The target is the UBX domain of Arabidopsis thaliana putative plant UBX domain-containing protein 15: DRSVVCSISVRFPNGRRKQRKFLKSEPVQLLWSFCYSHMDESDNKAFKLVQAIPGASKTLDYGAEASFDQYGIANSIISVT

The starting binder is an antibody Fv: VH: QVQLQESGPGLVKPSETLSLTCTVSGFSVSDNNWHWVRQAPGKGLEWLGVIKSSGSTYYNTPFTSRLTISVDTSKNQFSLKLSSVTAADTAVYYCARLIRFYFDHWGQGTLVTVSS VL: EIVLTQSPDFQSVTPKEKVTITCRASQSLGLALHWYQQKPDQSPKLLIKHVSQSASGIPSRFSGSGSGTDFTLTINSLEAEDAATYYCQQHLYKSATFGQGTKLEIK

Computed backbone of the complex, before any changes:
């Protein structure tokens, strides 16, 4: 289960939090699609996905051709900004 | 108001180059990802390729040797050139903007007929 | 290349009936599958984005479901104006693909 599945916790600008399980082998672009699908079209301005890291933050690259495992964000907390 | 409008010759002779232009209003051509999609009469939608805001292009595999997509920032336009056309290239050609994962704006489409 | 296969290719339908169109992807798309309606001599029109999210102005009788590789567009209580060709579409990476289309006609 944990060897093939990861969880991503997402914090949206309106304060909502959602958690979604993905296969580690799935394209990381699915995280972008998930986030977009939980925002109204009127709120669909350009947004960033930012991974919170102790003492820092990392902005995720839109369009990366990698799996969740290859990209290295399995089991992360991500903010939509 | 955003608009995409295709223009170009409606008739092209076999073996020649099909050339179309998409005029963009309401957005900067430099800030978006622009696509060409075509539809042969009675057939489905066929994606041709994209030019990204970075200037990078990606073409659908069958077209890699014949297709060129380019941008003219001074005119806020992007263009399609398809060389060595045959009757199989007869289609309605659409320009379109992809935002993230789906196409949110389409041109009206222009029919190009390849015939002697 | 991600291939999208729709079913059926063609369906003759009666007004007020429930219509179901399917789209199967050759690899997992999660929720990154979108649906378009195209009427004769018109550009495609976005109906459903991200599997189940209706585009602006789309009647509530249109809904979508599915995930992963299997997706469904449903028209509850079909109306005459829904006669059109329907396409599924994906764009996860650099290239886009469309399903081959499903044409609906009114009996």
């Amino acid at each position: 289960d944990r060897s093939v599945v990861c969880s991503i916790s997402v914090r949206f600008p309106n304060g909502r939090r959602k958690q979604r399980k993905f296969l580690k082998s799935e394209p990381v672009q699915l995280l972008w699609s998930f986030c977009y699908s939980h925002m109204d079209e009127s709120d669909n301005k350009a947004f960033k996905l930012v991974q919170a890291i102790p003492g820092a933050s990392k902005t995720l690259d839109y369009g990366a051709e990698a799996s969740f495992d290859q990209y290295g964000i399995a089991n992360s907390i991500i903010s939509v900004t | 108001q955003v608009q995409l409008q295709e223009s170009g010759p409606g008739l092209v002779k076999p073996s020649e180059t099909l050339s179309l232009t998409c005029t963009v209003s309401g957005f900067s051509v430099s800030d978006n990802n622009w696509h060409w999609v075509r539809q042969a009469p009675g057939k489905g939608l066929e994606w041709l390729g994209v030019i990204k805001s970075s200037g990078s292009t990606y073409y659908n595999t069958p077209f890699t040797s014949r297709l060129t997509i380019s941008v003219d920032t001074s005119k806020n336009q992007f263009s399609l050139k398809l060389s060595s056309v045959t009757a199989a290239d007869t289609a309605v050609y659409y320009c379109a903007r992809l935002i993230r994962f789906y196409f949110d704006h389409w041109g009206q489409g222009t029919l190009v007929t390849v015939s002697s | 290349e991600i291939v999208l296969t729709q079913s059926p290719d063609f369906q003759s339908v009666t007004p007020k009936e429930k219509v179901t169109i399917t789209c199967r992807a050759s690899q997992s798309l999660g929720l990154a599958l979108h649906w378009y309606q195209q009427k004769p001599d018109q550009s495609p029109k976005l109906l459903i984005k991200h599997v189940s999210q209706s585009a602006s102005g789309i009647p509530s009788r249109f809904s979508g479901s599915g995930s992963g590789t299997d997706f469904t567009l449903t028209i509850n209580s079909l109306e005459a104006e829904d006669a059109a060709t329907y396409y599924c579409q994906q764009h996860l990476y650099k290239s886009a693909t469309f399903g081959q289309g499903t044409k609906l006609e009114i009996k």

The site centers on a helix carrying Q29, L30, S33, F34, Y36 and S37. E26 and P27 precede it, an acidic loop from M39 to N44 follows it, and R20 and the G63 to E65 stretch lie nearby. Target residues have no prefix, while H: and L: mark the binder's heavy and light chains, each numbered sequentially rather than by an antibody scheme.

All structures and binding effects here are computed, not measured. Each variant is compared with the parent sequence, meaning the best design up to that point.

## Variant 1: H:F101Y and L:K49R

H:F101Y adds a hydroxyl in CDR-H3, and L:K49R exchanges one basic framework residue for another. The starting design has no reliable pose, so neither old residue has assignable contacts. Computed binding goes down, and both edits are dropped. The variant cannot be placed reliably either, leaving no structural explanation.

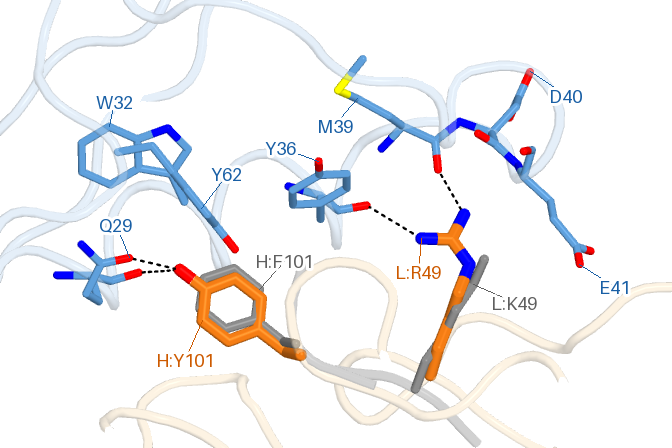
H:F101Y and L:K49R near Q29, W32, Y36 and E41, with old side chains gray, new ones orange and target residues blue. Only one of the repeated predictions is pictured each time, with dashes for its possible hydrogen bonds; some don't hold up in repeat predictions, and the text doesn't count them.

## Variant 2: H:I99R

H:I99R replaces a branched CDR-H3 hydrophobe, whose contacts are likewise unknown, with a long cation. The edit is predicted to improve binding and is kept. H:R99 hydrogen bonds to the backbone of E41 and D43, and both hydrogen bonds to N44 and rests against it. A flexible hydrogen bond donor plausibly suits this acidic loop better than isoleucine, though shape could matter as much as charge.

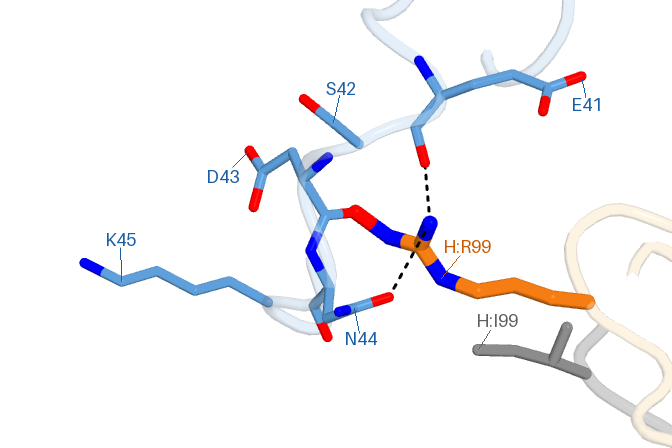
H:I99R beside the target loop from E41 to K45.

## Variant 3: L:L31V and L:Y93F

L:L31V shortens a CDR-L1 residue lying against R20, and L:Y93F removes the hydroxyl from a CDR-L3 ring touching P27, Q29 and E65. Computed binding goes up sharply, and both edits enter the parent sequence.

L:V31 now sits against S33, L:F93 keeps the tyrosine's partners, and L:L92 loses contact with P27. Valine may fit the helix better, or phenylalanine may avoid the cost of stripping water from a hydroxyl. Neither edit can be credited alone.

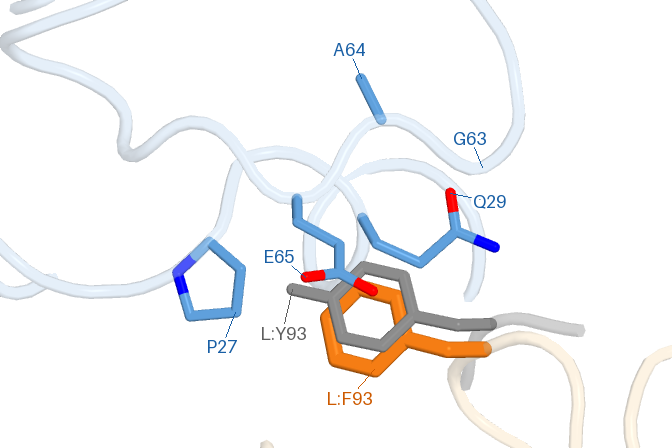
L:Y93F with P27, Q29 and G63 to E65.

## Variant 4: L:A32N

L:A32N puts an amide on a CDR-L1 residue that only grazes S33. Predicted binding is about the same, so alanine stays. L:N32 hydrogen bonds to S33, while H:R99 trades its backbone bonds for a salt bridge with E41 and H:R100 also shifts contacts. The gains and losses may cancel.

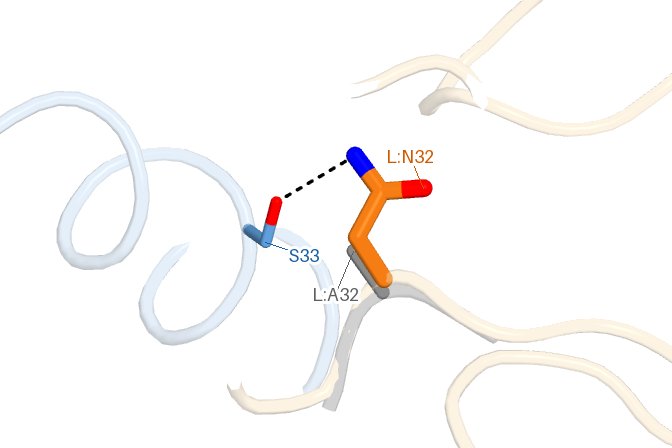
L:A32N next to S33.

## Variant 5: H:F101Y

H:F101Y, now on its own, alters a ring nestled against Q29, W32, S33, Y36 and Y62. It is computed to be strongly unfavorable and is discarded. Tyrosine keeps all those partners except Q29, but H:R99 loses its bond to N44, and H:R100 lets go of the M39 backbone and E41. The longer side chain probably fits poorly here and disturbs the rest of CDR-H3.

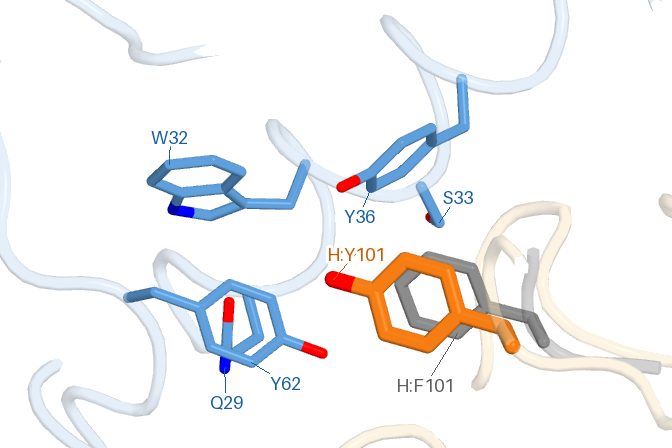
H:F101Y among Q29, W32, S33, Y36 and Y62.

## Variant 6: L:L92W

L:L92W enlarges a CDR-L3 leucine that contacts Q29 and L30 and hydrogen bonds to Q29 through its own backbone. Computed binding drops steeply, and leucine is retained. The complex no longer has a dependable pose. A reasonable guess is that the indole is too bulky for the start of the helix.

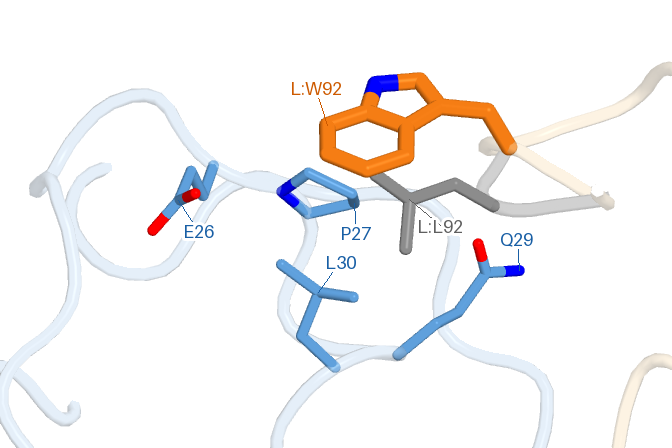
L:L92W near E26, P27, Q29 and L30, with the old binder overlaid on the new pose.

## Variant 7: H:S53P

H:S53P changes a CDR-H2 serine with no consistent target contact. The edit is predicted to impair binding and is left out. Proline has no lasting partner either, so contacts do not explain the result. Its rigid backbone might distort the loop.

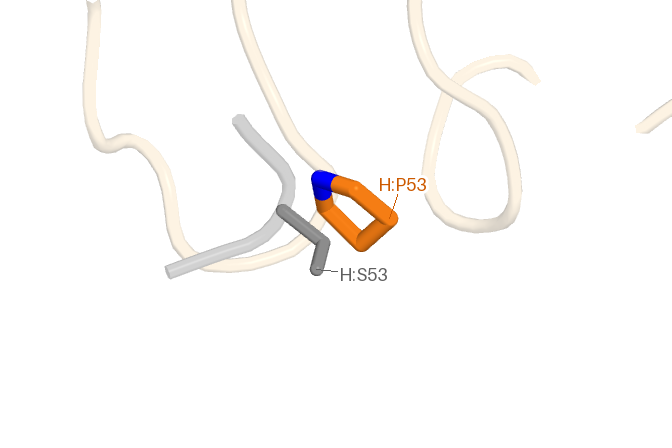
H:S53P, with no target residue close enough to draw.

## Variant 8: H:R99S and L:S28H

H:R99S shortens the arginine bonded to E41, D43 and N44, while L:S28H replaces a CDR-L1 serine that touches and hydrogen bonds to E26. Together they are computed to be highly unfavorable, and neither is kept.

H:S99 holds only N44, and L:H28 merely brushes E26 and L30. H:R100 also gives up contacts with M39, D40 and E41 for new ones with Y36 and Y62. Loosening both ends of the site could explain the drop, but each edit's share is unknown.

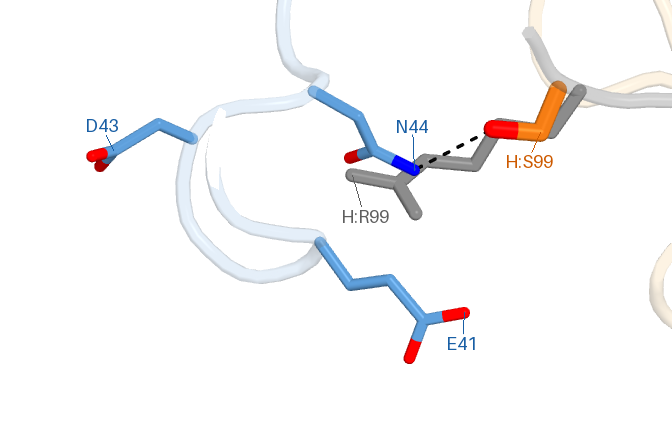
H:R99S with E41, D43 and N44.

## Variant 9: L:V31Y and L:K49R

L:V31Y puts a ring where valine meets S33, and L:K49R replaces the lysine that lies against E41 in a salt bridge. Computed binding goes down, so the parent sequence stands.

L:Y31 reaches R20 and hydrogen bonds to it, while L:R49 keeps the salt bridge and adds a bond to the M39 backbone. Meanwhile, backbone bonds from H:R99 and H:R100 move from M39, E41 and D43 to N44 and K45. That rearrangement may cost more than the new bonds return.

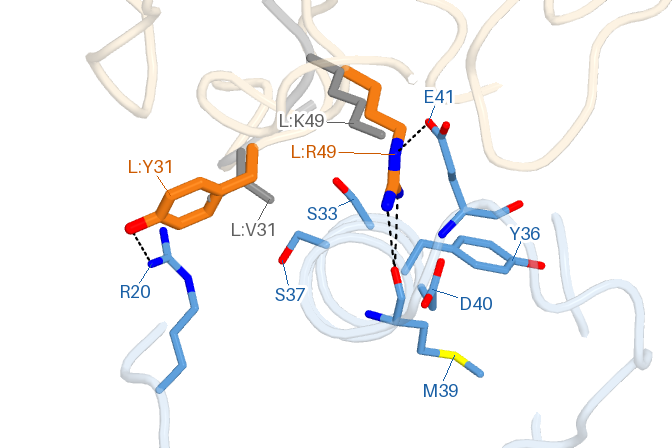
L:V31Y and L:K49R with R20, S33, M39 and E41.

## Variant 10: H:F101I

H:F101I removes the ring that contacts Q29, W32, S33, Y36 and Y62. Computed binding goes up slightly, and the edit is carried forward. Isoleucine touches only S33 and Y36, and H:R100 loses its M39 and E41 contacts. These losses do not account for a gain, but they suggest the ring is dispensable.

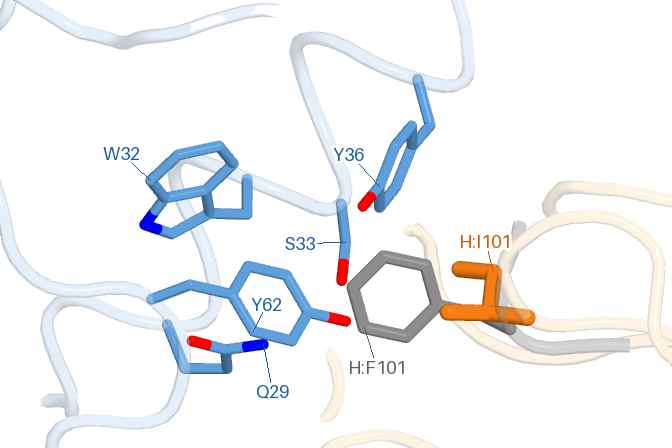
H:F101I with Q29, W32, S33, Y36 and Y62.

## Variant 11: H:I101T

H:I101T makes the residue against S33 and Y36 smaller and more polar. There is little change in predicted binding, and isoleucine stays. Threonine only skims both partners, and the H:R99 packing with N44 and the H:Y102 bond to E41 disappear. New contacts from L:V31 to F34 and L:Q53 to S37 may compensate.

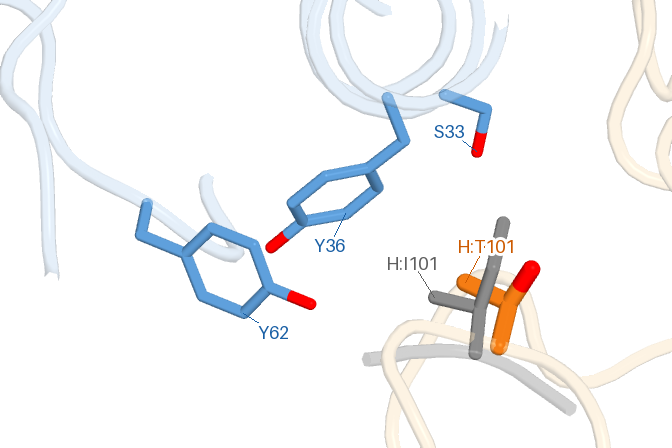
H:I101T near S33, Y36 and Y62.

## Variant 12: H:I101D

H:I101D puts a carboxylate in place of the same isoleucine, beside S33 and Y36. This is computed to be favorable and joins the parent sequence. Aspartate hydrogen bonds to S33 while still leaning on Y36, and L:Q53 gains contact with S37. The losses elsewhere match those with threonine, so accepting a hydrogen bond from S33 is a likely source of the advantage.

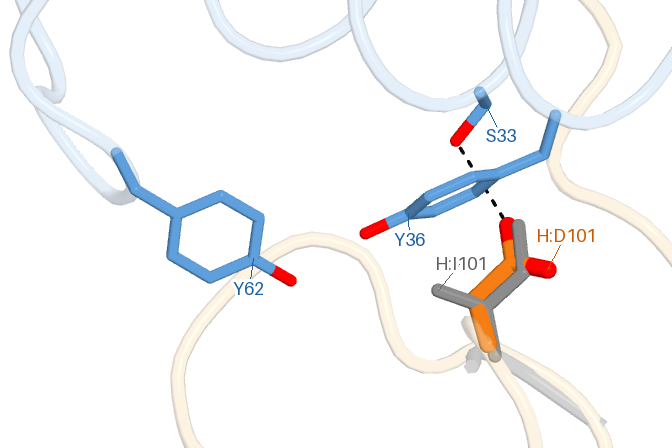
H:I101D near S33, Y36 and Y62.

## Variant 13: H:R99F and H:D101L

H:R99F replaces the arginine bonded to E41, D43 and N44, and H:D101L replaces the aspartate at S33 and Y36. The pair is predicted to impair binding and is set aside. H:F99 rests on E41 and H:L101 on S33 and Y36, without the old hydrogen bonds. Leucine may undo the aspartate's benefit, though the phenylalanine or lost CDR-L2 packing against Y36 and S37 could also contribute.

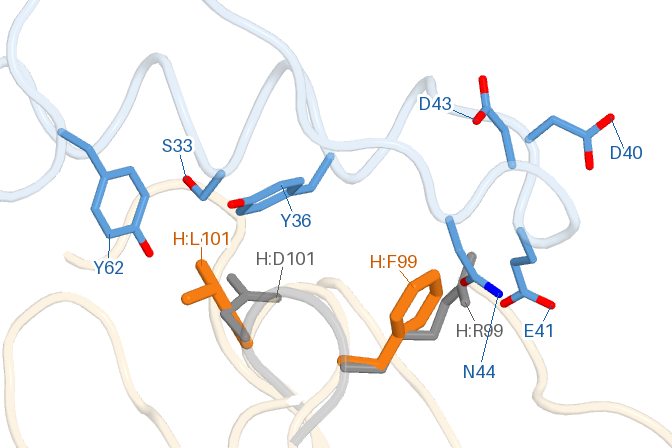
H:R99F and H:D101L with S33, Y36, E41, D43 and N44.

## Variant 14: L:H50Y

L:H50Y enlarges a CDR-L2 ring lying on Y36 and S37. Computed binding holds roughly level, and histidine remains. Tyrosine also reaches S33, but H:D101 loses Y36 and L:Q53 loses S37, so the larger ring seems only to redistribute packing along the helix.

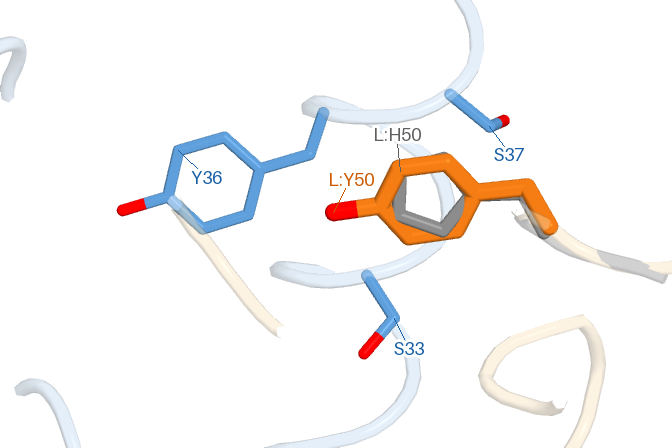
L:H50Y beside S33, Y36 and S37.

## Variant 15: L:K49M

L:K49M removes the charge that pairs with E41. The edit is computed to be about neutral and is not adopted. Methionine lies against E41 instead. The salt bridge may be worth little more than this packing, as is common for ion pairs that compete with water.

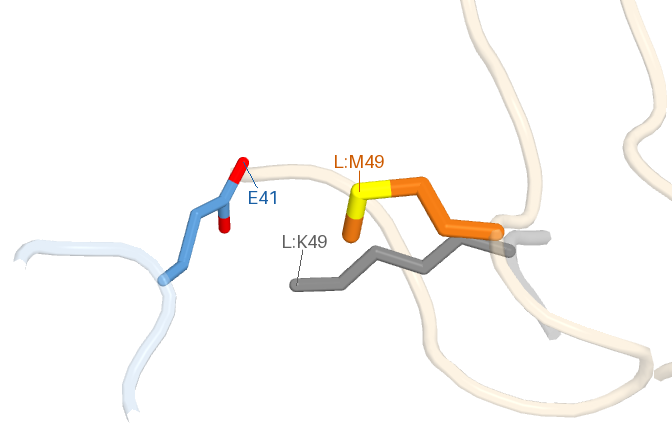
L:K49M next to E41.

## Variant 16: H:R99L

H:R99L removes the group that hydrogen bonds to N44 and the backbone of E41 and D43. Predicted binding hardly moves, and arginine stays. Leucine settles against E41 and N44, H:N32 bonds to N44, H:Y102 bonds to E41, and H:R100 touches E41. Packing and neighboring residues apparently substitute for arginine, so its charge is not required in this parent sequence.

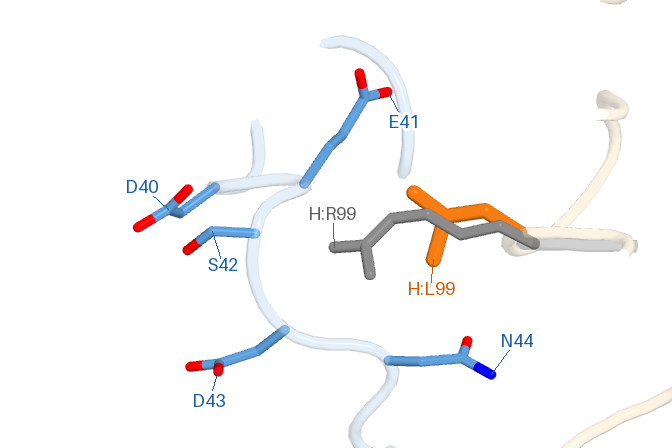
H:R99L along the loop from D40 to N44.

## Variant 17: L:Q27I

L:Q27I changes a CDR-L1 glutamine in marginal contact with P27. Computed binding is essentially unchanged, so glutamine is retained. Isoleucine finds no stable partner, although H:Y102 gains a bond to E41. The position is probably too peripheral to matter much.

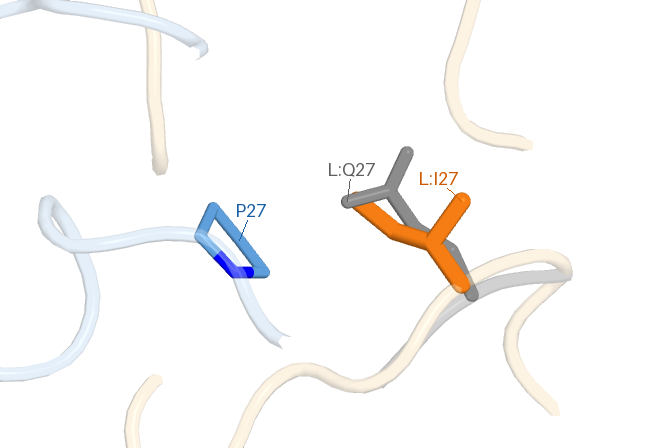
L:Q27I near P27.

## What the predictions favor

The best design carries H:I99R, H:F101D (by way of isoleucine), L:L31V and L:Y93F, and its computed binding is far above the starting design's.

Its sequence is: VH: QVQLQESGPGLVKPSETLSLTCTVSGFSVSDNNWHWVRQAPGKGLEWLGVIKSSGSTYYNTPFTSRLTISVDTSKNQFSLKLSSVTAADTAVYYCARLRRDYFDHWGQGTLVTVSS VL: EIVLTQSPDFQSVTPKEKVTITCRASQSLGVALHWYQQKPDQSPKLLIKHVSQSASGIPSRFSGSGSGTDFTLTINSLEAEDAATYYCQQHLFKSATFGQGTKLEIK

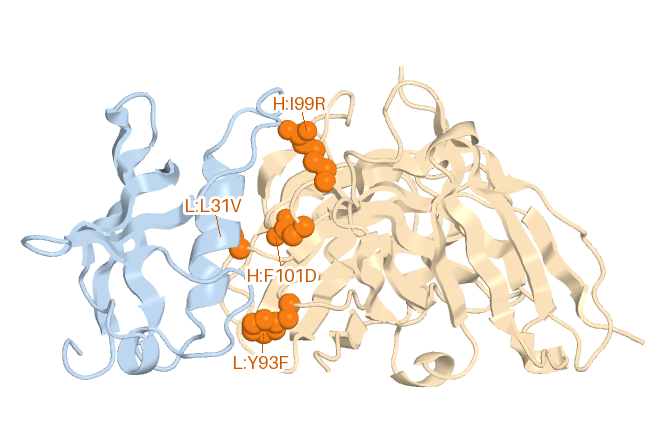
The whole final complex, with the target pale blue, the binder pale orange and side chains that differ from the start as orange spheres.

In this confidently modelled interface, the light chain covers the start of the helix. The predictions favor leucine at L:92 against Q29 and L30, and the combination of a small hydrophobe at L:31 by S33 with a plain aromatic ring at L:93 over P27, Q29 and E65. L:S28 supplies a hydrogen bond to E26, though it is never varied alone.

Farther along, L:H50, L:Q53 and H:R100 cover Y36 and S37, and the preferred residue at H:101 is aspartate, a short hydrogen bond acceptor for S33. The acidic loop is held by H:R99 and H:R100, mostly through its backbone, and by L:K49 at E41. Positive charge suits that loop, but leucine at H:99 or methionine at L:49 is predicted to do about as well.

The predictions argue against tyrosine at H:101, tryptophan at L:92 and proline at H:53. They also disfavor H:R99S with L:S28H, L:V31Y with L:K49R, and H:R99F with H:D101L, each judged only as a pair. An added contact often displaces others here, so check what an edit does to the whole interface, especially CDR-H3.